Scientist: The target is a DUF2442 domain-containing protein from Bacillales, or possibly one domain of it. Its site combines a helical stretch near the C-terminus with strands and loops.

Target sequence: MREILKARPLPILDGWLICEFDNGEKRLVDIKPSMEGVLEKLHNPEEFKKVYIDKDAGTVAWPEDLHIDPDTLYSRGIEIKEVEILSKSYNELKQSDEWKDIV

Starting binder: SYPSPVDMIYDLARQGANLFDDAKMLDRKIKKAGGKRRRKIIRLHRKVVKLALQFMYTLNGFSGSSGGHPKAARYVKRTIKELERLQKLYQ

Folding the sequences together gives this model.
Amino acid sequence: MREILKARPLPILDGWLICEFDNGEKRLVDIKPSMEGVLEKLHNPEEFKKVYIDKDAGTVAWPEDLHIDPDTLYSRGIEIKEVEILSKSYNELKQSDEWKDIV
Amino acid sequence: SYPSPVDMIYDLARQGANLFDDAKMLDRKIKKAGGKRRRKIIRLHRKVVKLALQFMYTLNGFSGSSGGHPKAARYVKRTIKELERLQKLYQ
Repeated sequence: MREILKARPLPILDGWLICEFDNGEKRLVDIKPSMEGVLEKLHNPEEFKKVYIDKDAGTVAWPEDLHIDPDTLYSRGIEIKEVEILSKSYNELKQSDEWKDIV
Repeated sequence: SYPSPVDMIYDLARQGANLFDDAKMLDRKIKKAGGKRRRKIIRLHRKVVKLALQFMYTLNGFSGSSGGHPKAARYVKRTIKELERLQKLYQ
């Protein structure tokens, strides 16, 4: 079972968090699929911004004890290292001798 | 010393779009080339298309299942279809 140690809203993607997990990974997580029932109010950015870490539950929370399962967020999340690998591959391609010969 | 996660998403989108433009540019170069030169350009085109698809599949994950930015999501899905077509065109 994963725990979330830190989380912040992403400024440019409504309903997204960056979450830091207990295994040291940082993942980008879309919260919108979880915005149902009692969590429906989180579609409002002013409510969404109130996110905090409930240390007893080891996960993200919103006022009045609204929680989301941290394992769900971990499984859904995109690891930042995956994005970094793509950026490295892009730069290597554009700096390659093959690229310079043809382009 | 890494850029912010927001900057990484912007860079991913920009780099993905650039790779798609590169794939189209290389397709045009292939059509004008012959022999050994043509084969070299096809090899680079394969690498560019493969990487562009990896970028677009990742961006498609950000578009999410619950709606989001309809024009951006449409662009990514349309681009995937065109890149898959280009991938098949030269094997």

Colleague: The binder meets that site mainly through its first and second helices. Every structure and outcome here is computed, and none has been checked by experiment.

Scientist: We compare each variant with the baseline, the best design so far. Swapping binder leucine 44 to lysine would impair recognition of the target. True?

Colleague: True, predicted recognition is impaired. Leu44, in the second helix, rests against target Glu98, Trp99 and Ile102. Lysine keeps those neighbours but loses the backbone hydrogen bond to Glu98, and binder Arg37 lets go of target Asp101 and Ile102. This largely greasy patch probably suits a charge poorly.

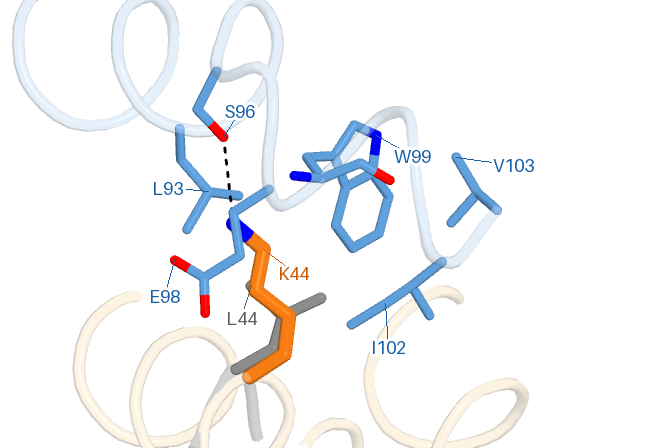
Leucine 44 to lysine, with the old side chain gray, the new one orange, and target residues including Glu98, Trp99 and Ile102 blue. Throughout, dashed lines are the polar contacts of just the one model drawn; the description keeps to bonds found in a majority of the models.

Scientist: Aspartate 22 to asparagine: keep or toss?

Colleague: Either; predicted binding is unaffected. This first-helix residue loses its salt bridge to target Lys94 but stays against Trp99, so the charge seems dispensable. After a tie, the baseline stays as it is.

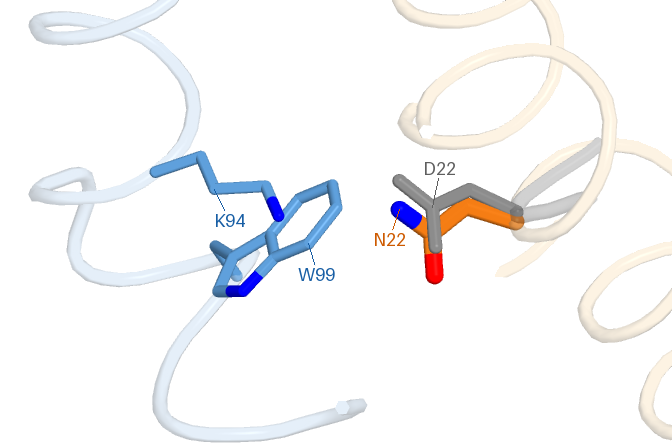
Aspartate 22 to asparagine, beside target Lys94 and Trp99.

Scientist: Does glutamine 15 to glutamate disrupt association with the target?

Colleague: No, modelled association is unaffected. Both side chains reach from the first helix to target Tyr90. Glutamate adds a hydrogen bond to target Ser87, with no evident benefit.

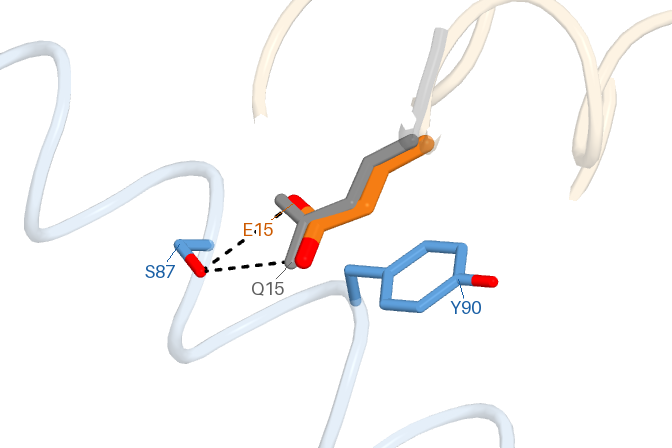
Glutamine 15 to glutamate, near target Ser87 and Tyr90.

Scientist: Is lysine 29 to leucine favourable or unfavourable for binding?

Colleague: Neither; the prediction is neutral. Either residue only grazes target Ile102 from the first helix, so leucine probably has little to bury.

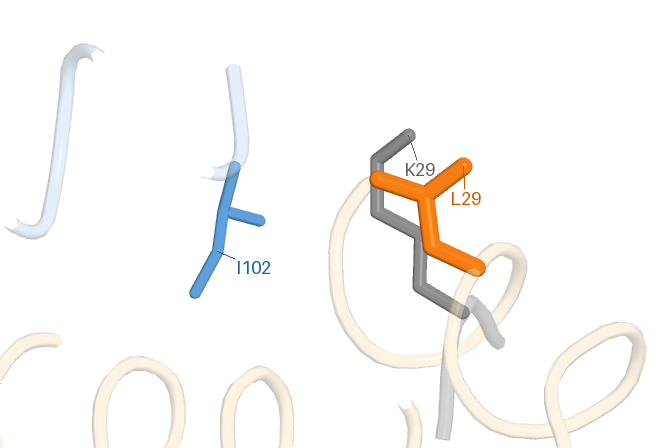
Lysine 29 to leucine, beside target Ile102.

Scientist: Glutamine 54 to glutamate would impair recognition. True?

Colleague: Not true; predicted recognition stays steady. This second-helix position just brushes target Leu86 before and after, and the new charge finds no target partner.

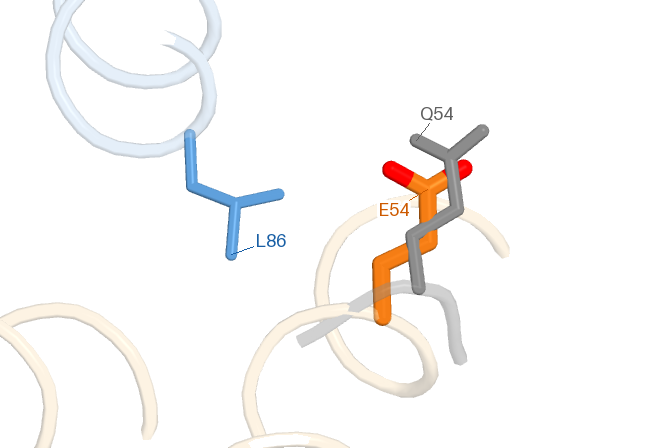
Glutamine 54 to glutamate, near target Leu86.

Scientist: Lysine 40 to tryptophan: keep or toss?

Colleague: Either; computed binding is about the same. Lysine hardly reaches the target from the second helix, whereas tryptophan lies against target Asp101 and Ile102. Binder Arg37 loses its hold on those same residues, so gain and loss may cancel.

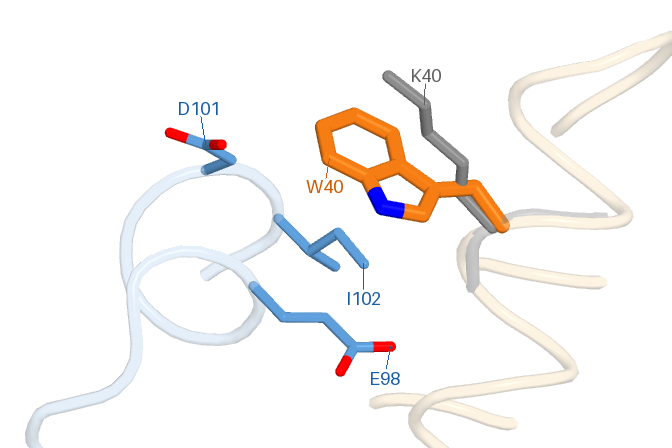
Lysine 40 to tryptophan, with target Glu98, Asp101 and Ile102.

Scientist: Does glutamine 15 to glycine, with glycine 61 to threonine, disrupt association?

Colleague: No, predicted association holds. Position 15 gives up most of its contact with target Tyr90, while position 61 in the second helix, previously without a steady partner, meets target Ile78. The effects could be small or offsetting.

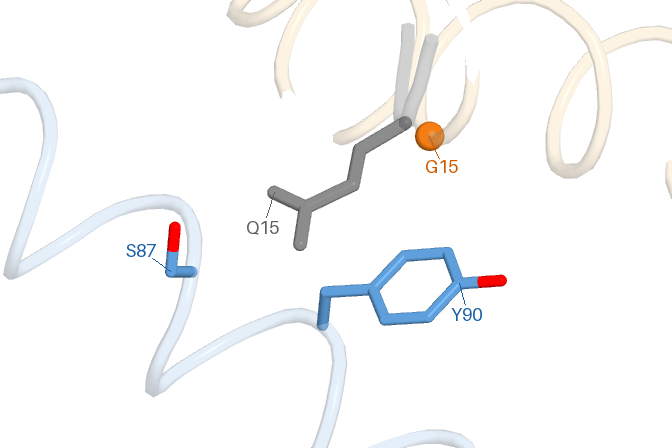
Glutamine 15 to glycine, near target Ser87 and Tyr90.

Scientist: Is tyrosine 2 to asparagine favourable or unfavourable?

Colleague: Neither; it looks neutral in the prediction. The tyrosine, in the opening loop, leans on target Glu84, and asparagine makes no lasting contact. That packing appears expendable.

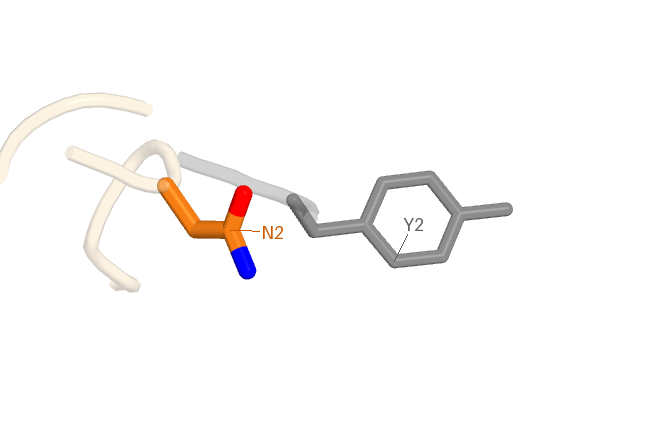
Tyrosine 2 to asparagine, with no target residue close enough to draw.

Scientist: Methionine 25 to tryptophan would impair recognition. True?

Colleague: Not true; modelled recognition is steady. Both reach from the first helix to the target's last residue, Val103, and the bigger ring finds no additional partner.

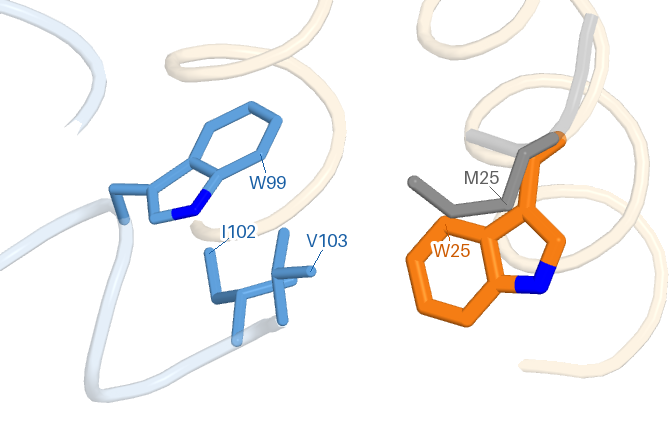
Methionine 25 to tryptophan, with target Trp99, Ile102 and Val103.

Scientist: Methionine 8 to leucine plus methionine 25 to asparagine: keep or toss?

Colleague: Either; predicted binding is unaffected. Met8 in the first helix nestles against target Ile80, Val83 and Glu84, which leucine only skims, and Asn25 loses target Val103. The contacts don't explain why this is tolerated.

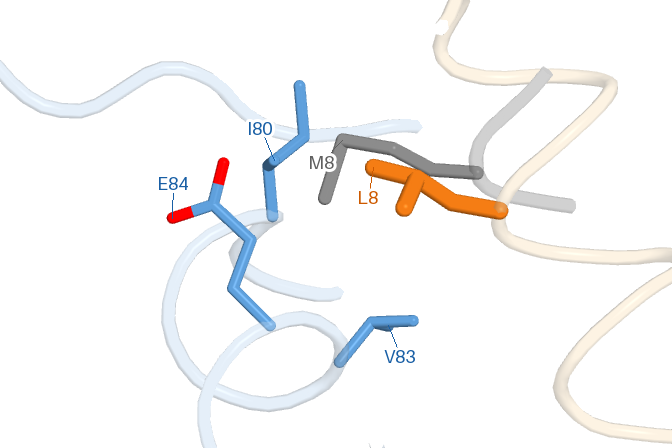
Methionine 8 to leucine, beside target Ile80, Val83 and Glu84.

Scientist: Does leucine 12 to arginine, with leucine 44 to tyrosine, disrupt association?

Colleague: Yes, predicted association is severely disrupted. In the first helix, Arg12 keeps target Val83 but trades Leu86 for a hydrogen bond to Ser87. Tyr44 still meets target Glu98 and Ile102 but loses Trp99. Larger, more polar groups may fit these hydrophobic spots badly, though neither swap can be blamed alone.

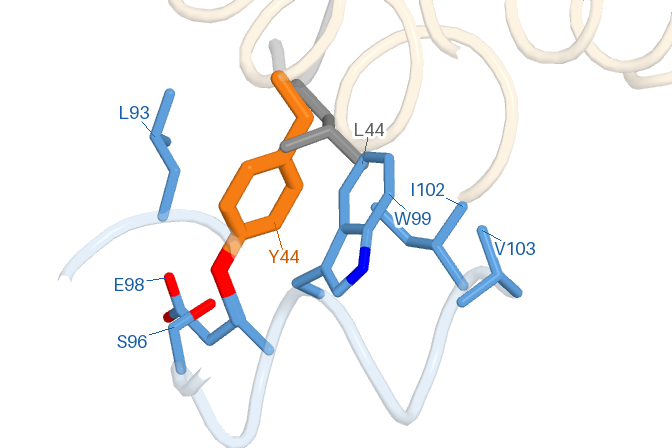
Leucine 44 to tyrosine, near target Glu98, Trp99 and Ile102.

Scientist: Is glutamine 15 to lysine, with glycine 61 to arginine, favourable or unfavourable?

Colleague: Favourable for predicted binding, and both enter the baseline. Lys15 keeps target Tyr90 and adds a hydrogen bond to Ser87. Where glycine offers no side chain, Arg61 lies against target Ile78, hydrogen-bonds to the Gly77 backbone and forms a salt bridge with Glu82. Long side chains can both pack and reach polar partners, which may explain the pair's gain.

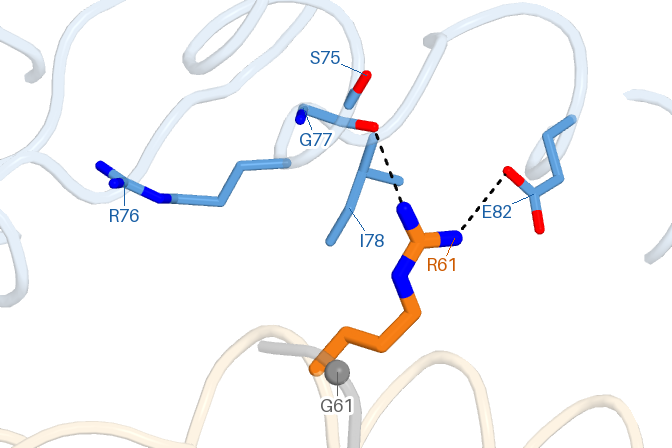
Glycine 61 to arginine, beside target Gly77, Ile78 and Glu82.

Scientist: Methionine 25 to lysine, with arginine 61 to glycine, would impair recognition. True?

Colleague: True, computed recognition suffers, so the baseline stands. Lys25 loses target Val103, and Gly61 loses all the arginine's contacts. Since an earlier variant tolerates losing Val103, removing the arginine is the likelier cause, although it isn't isolated.

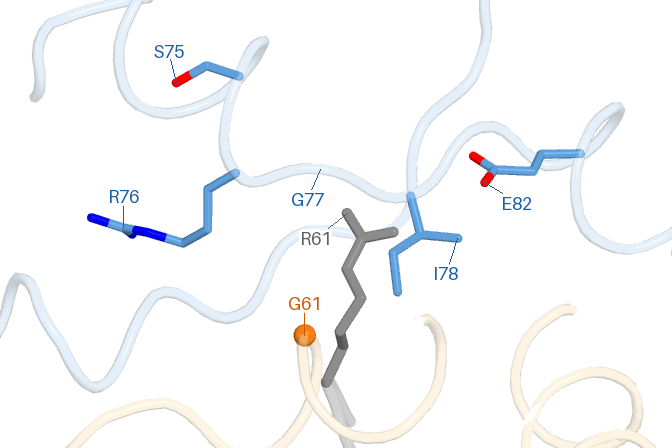
Arginine 61 to glycine, near target Gly77, Ile78 and Glu82.

Scientist: Phenylalanine 62 to leucine: keep or toss?

Colleague: Keep; predicted binding improves, and Leu62 joins the baseline. This second-helix residue retains target Trp16 and Ile78 while giving up Leu28. Among other shifts, binder Pro5 gains target Ile18 and binder Ile9 gains target Ile12. Perhaps a smaller hydrophobic group lets the helices settle better.

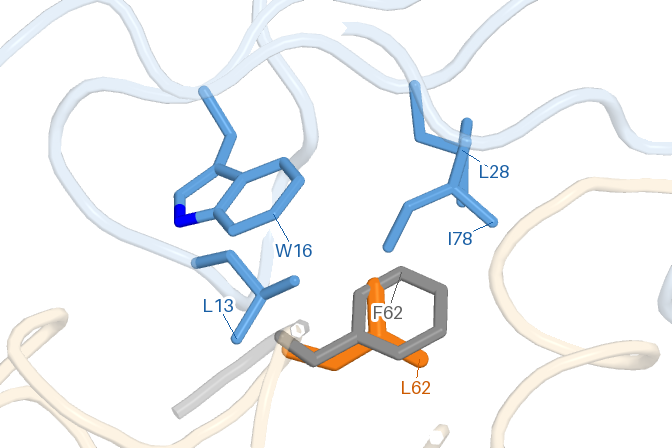
Phenylalanine 62 to leucine, among target Leu13, Trp16, Leu28 and Ile78.

Scientist: Does leucine 12 to isoleucine, with serine 66 to alanine, disrupt association?

Colleague: No, modelled association is unaffected, and neither is carried forward. Isoleucine preserves the hydrophobic contact with target Val83. Position 66, in a binder loop, loses only a glancing touch on target Lys32.

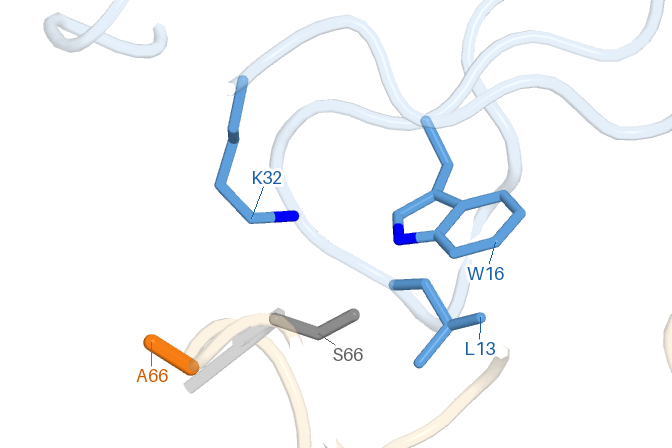
Serine 66 to alanine, with target Leu13, Trp16 and Lys32.

Scientist: Is lysine 47 to asparagine, with glutamine 54 to isoleucine, favourable or unfavourable?

Colleague: Unfavourable in the prediction, so both are dropped. Lys47 in the second helix lies along target Glu98 and forms a salt bridge with it; the shorter, neutral asparagine does neither. Position 54 contacts target Leu86 either way. The lost charge pair is a plausible cause, but isoleucine could contribute.

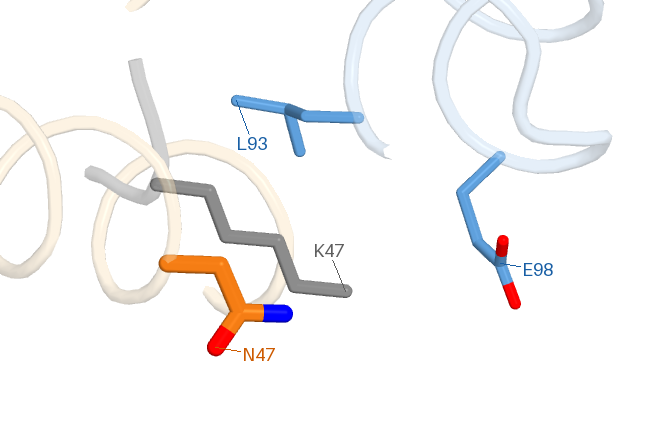
Lysine 47 to asparagine, beside target Leu93 and Glu98.

Scientist: Glycine 68 to glutamine would impair recognition. True?

Colleague: Not true; predicted recognition improves, and the baseline takes Gln68. The loop glycine has no stable target contact. Glutamine hydrogen-bonds to the backbone of target Ile12 and Asp14 and to the Asp14 side chain, and rests against Leu13 and Asp14. Its amide can both donate and accept hydrogen bonds, which probably suits this target loop.

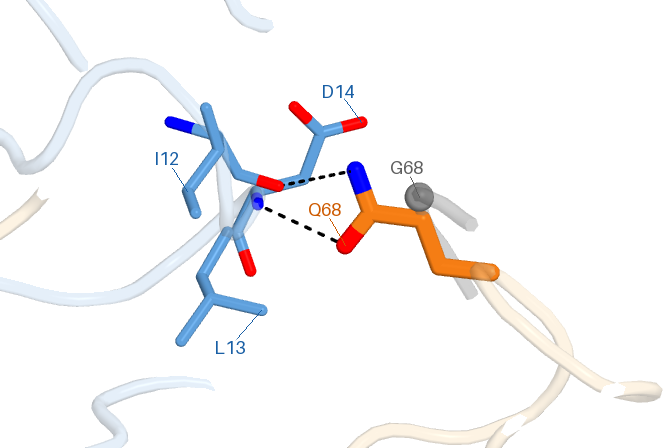
Glycine 68 to glutamine, near target Ile12, Leu13 and Asp14.

Scientist: Threonine 58 to phenylalanine: keep or toss?

Colleague: Toss; predicted binding worsens. From the second helix, threonine lightly touches target Ile78, Val83 and Leu86, while phenylalanine presses against them and Glu82. Yet binder Tyr2, Pro5 and Met8 lose target Ser87, Leu10 and Leu28, respectively. The ring may wedge that end of the binder away.

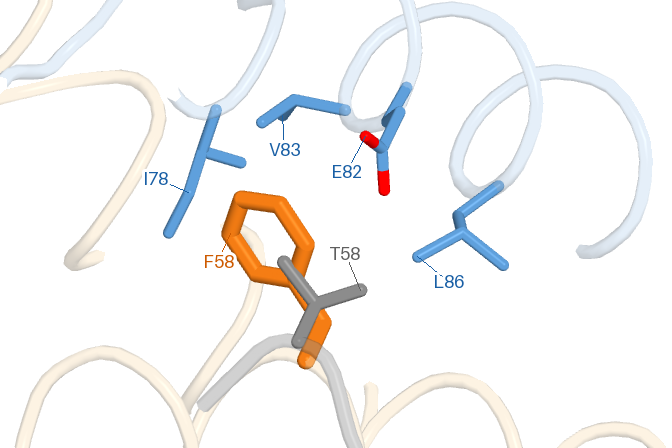
Threonine 58 to phenylalanine, among target Ile78, Glu82, Val83 and Leu86.

Scientist: Which design is best overall?

Colleague: The one carrying glutamine 15 to lysine, glycine 61 to arginine, phenylalanine 62 to leucine and glycine 68 to glutamine. It ranks far above the start in predicted binding, and its interface is modelled with confidence.

Final binder: SYPSPVDMIYDLARKGANLFDDAKMLDRKIKKAGGKRRRKIIRLHRKVVKLALQFMYTLNRLSGSSGQHPKAARYVKRTIKELERLQKLYQ

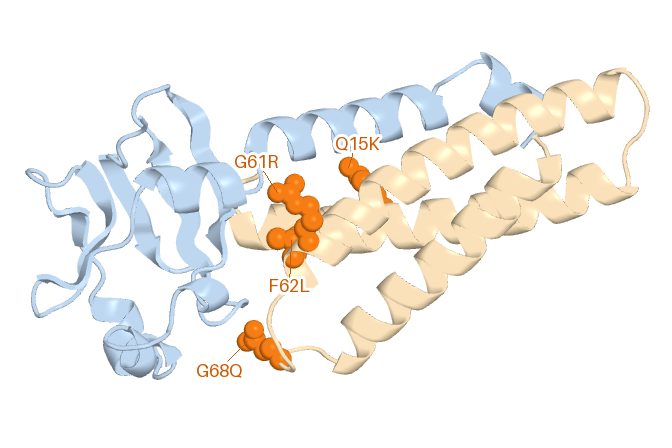
The whole final complex, with the target pale blue, the binder pale orange and side chains that differ from the start as orange spheres.

Scientist: So what does this target want from a binder?

Colleague: The predictions favour a hydrophobic face of well-matched size. Binder Leu44 meets target Trp99 and Ile102, leucine or isoleucine at 12 meets target Val83, and leucine outperforms phenylalanine at 62 against target Trp16 and Ile78. Binder Leu19, Leu51 and Phe55 surround target Tyr90, though no variant tests them.

Around that face, they favour long polar side chains, most clearly Gln68 against the target loop from Ile12 to Asp14. Paired swaps also support Lys47 by target Glu98 and Arg61 by target Ile78, although the arginine's polar contacts are absent from the final model. Binder positions 15 and 25 look tolerant.

They argue against lysine at 44, phenylalanine at 58, and arginine at 12 combined with tyrosine at 44. An added contact isn't automatically a predicted gain, so weigh it against what the rest of the binder gives up.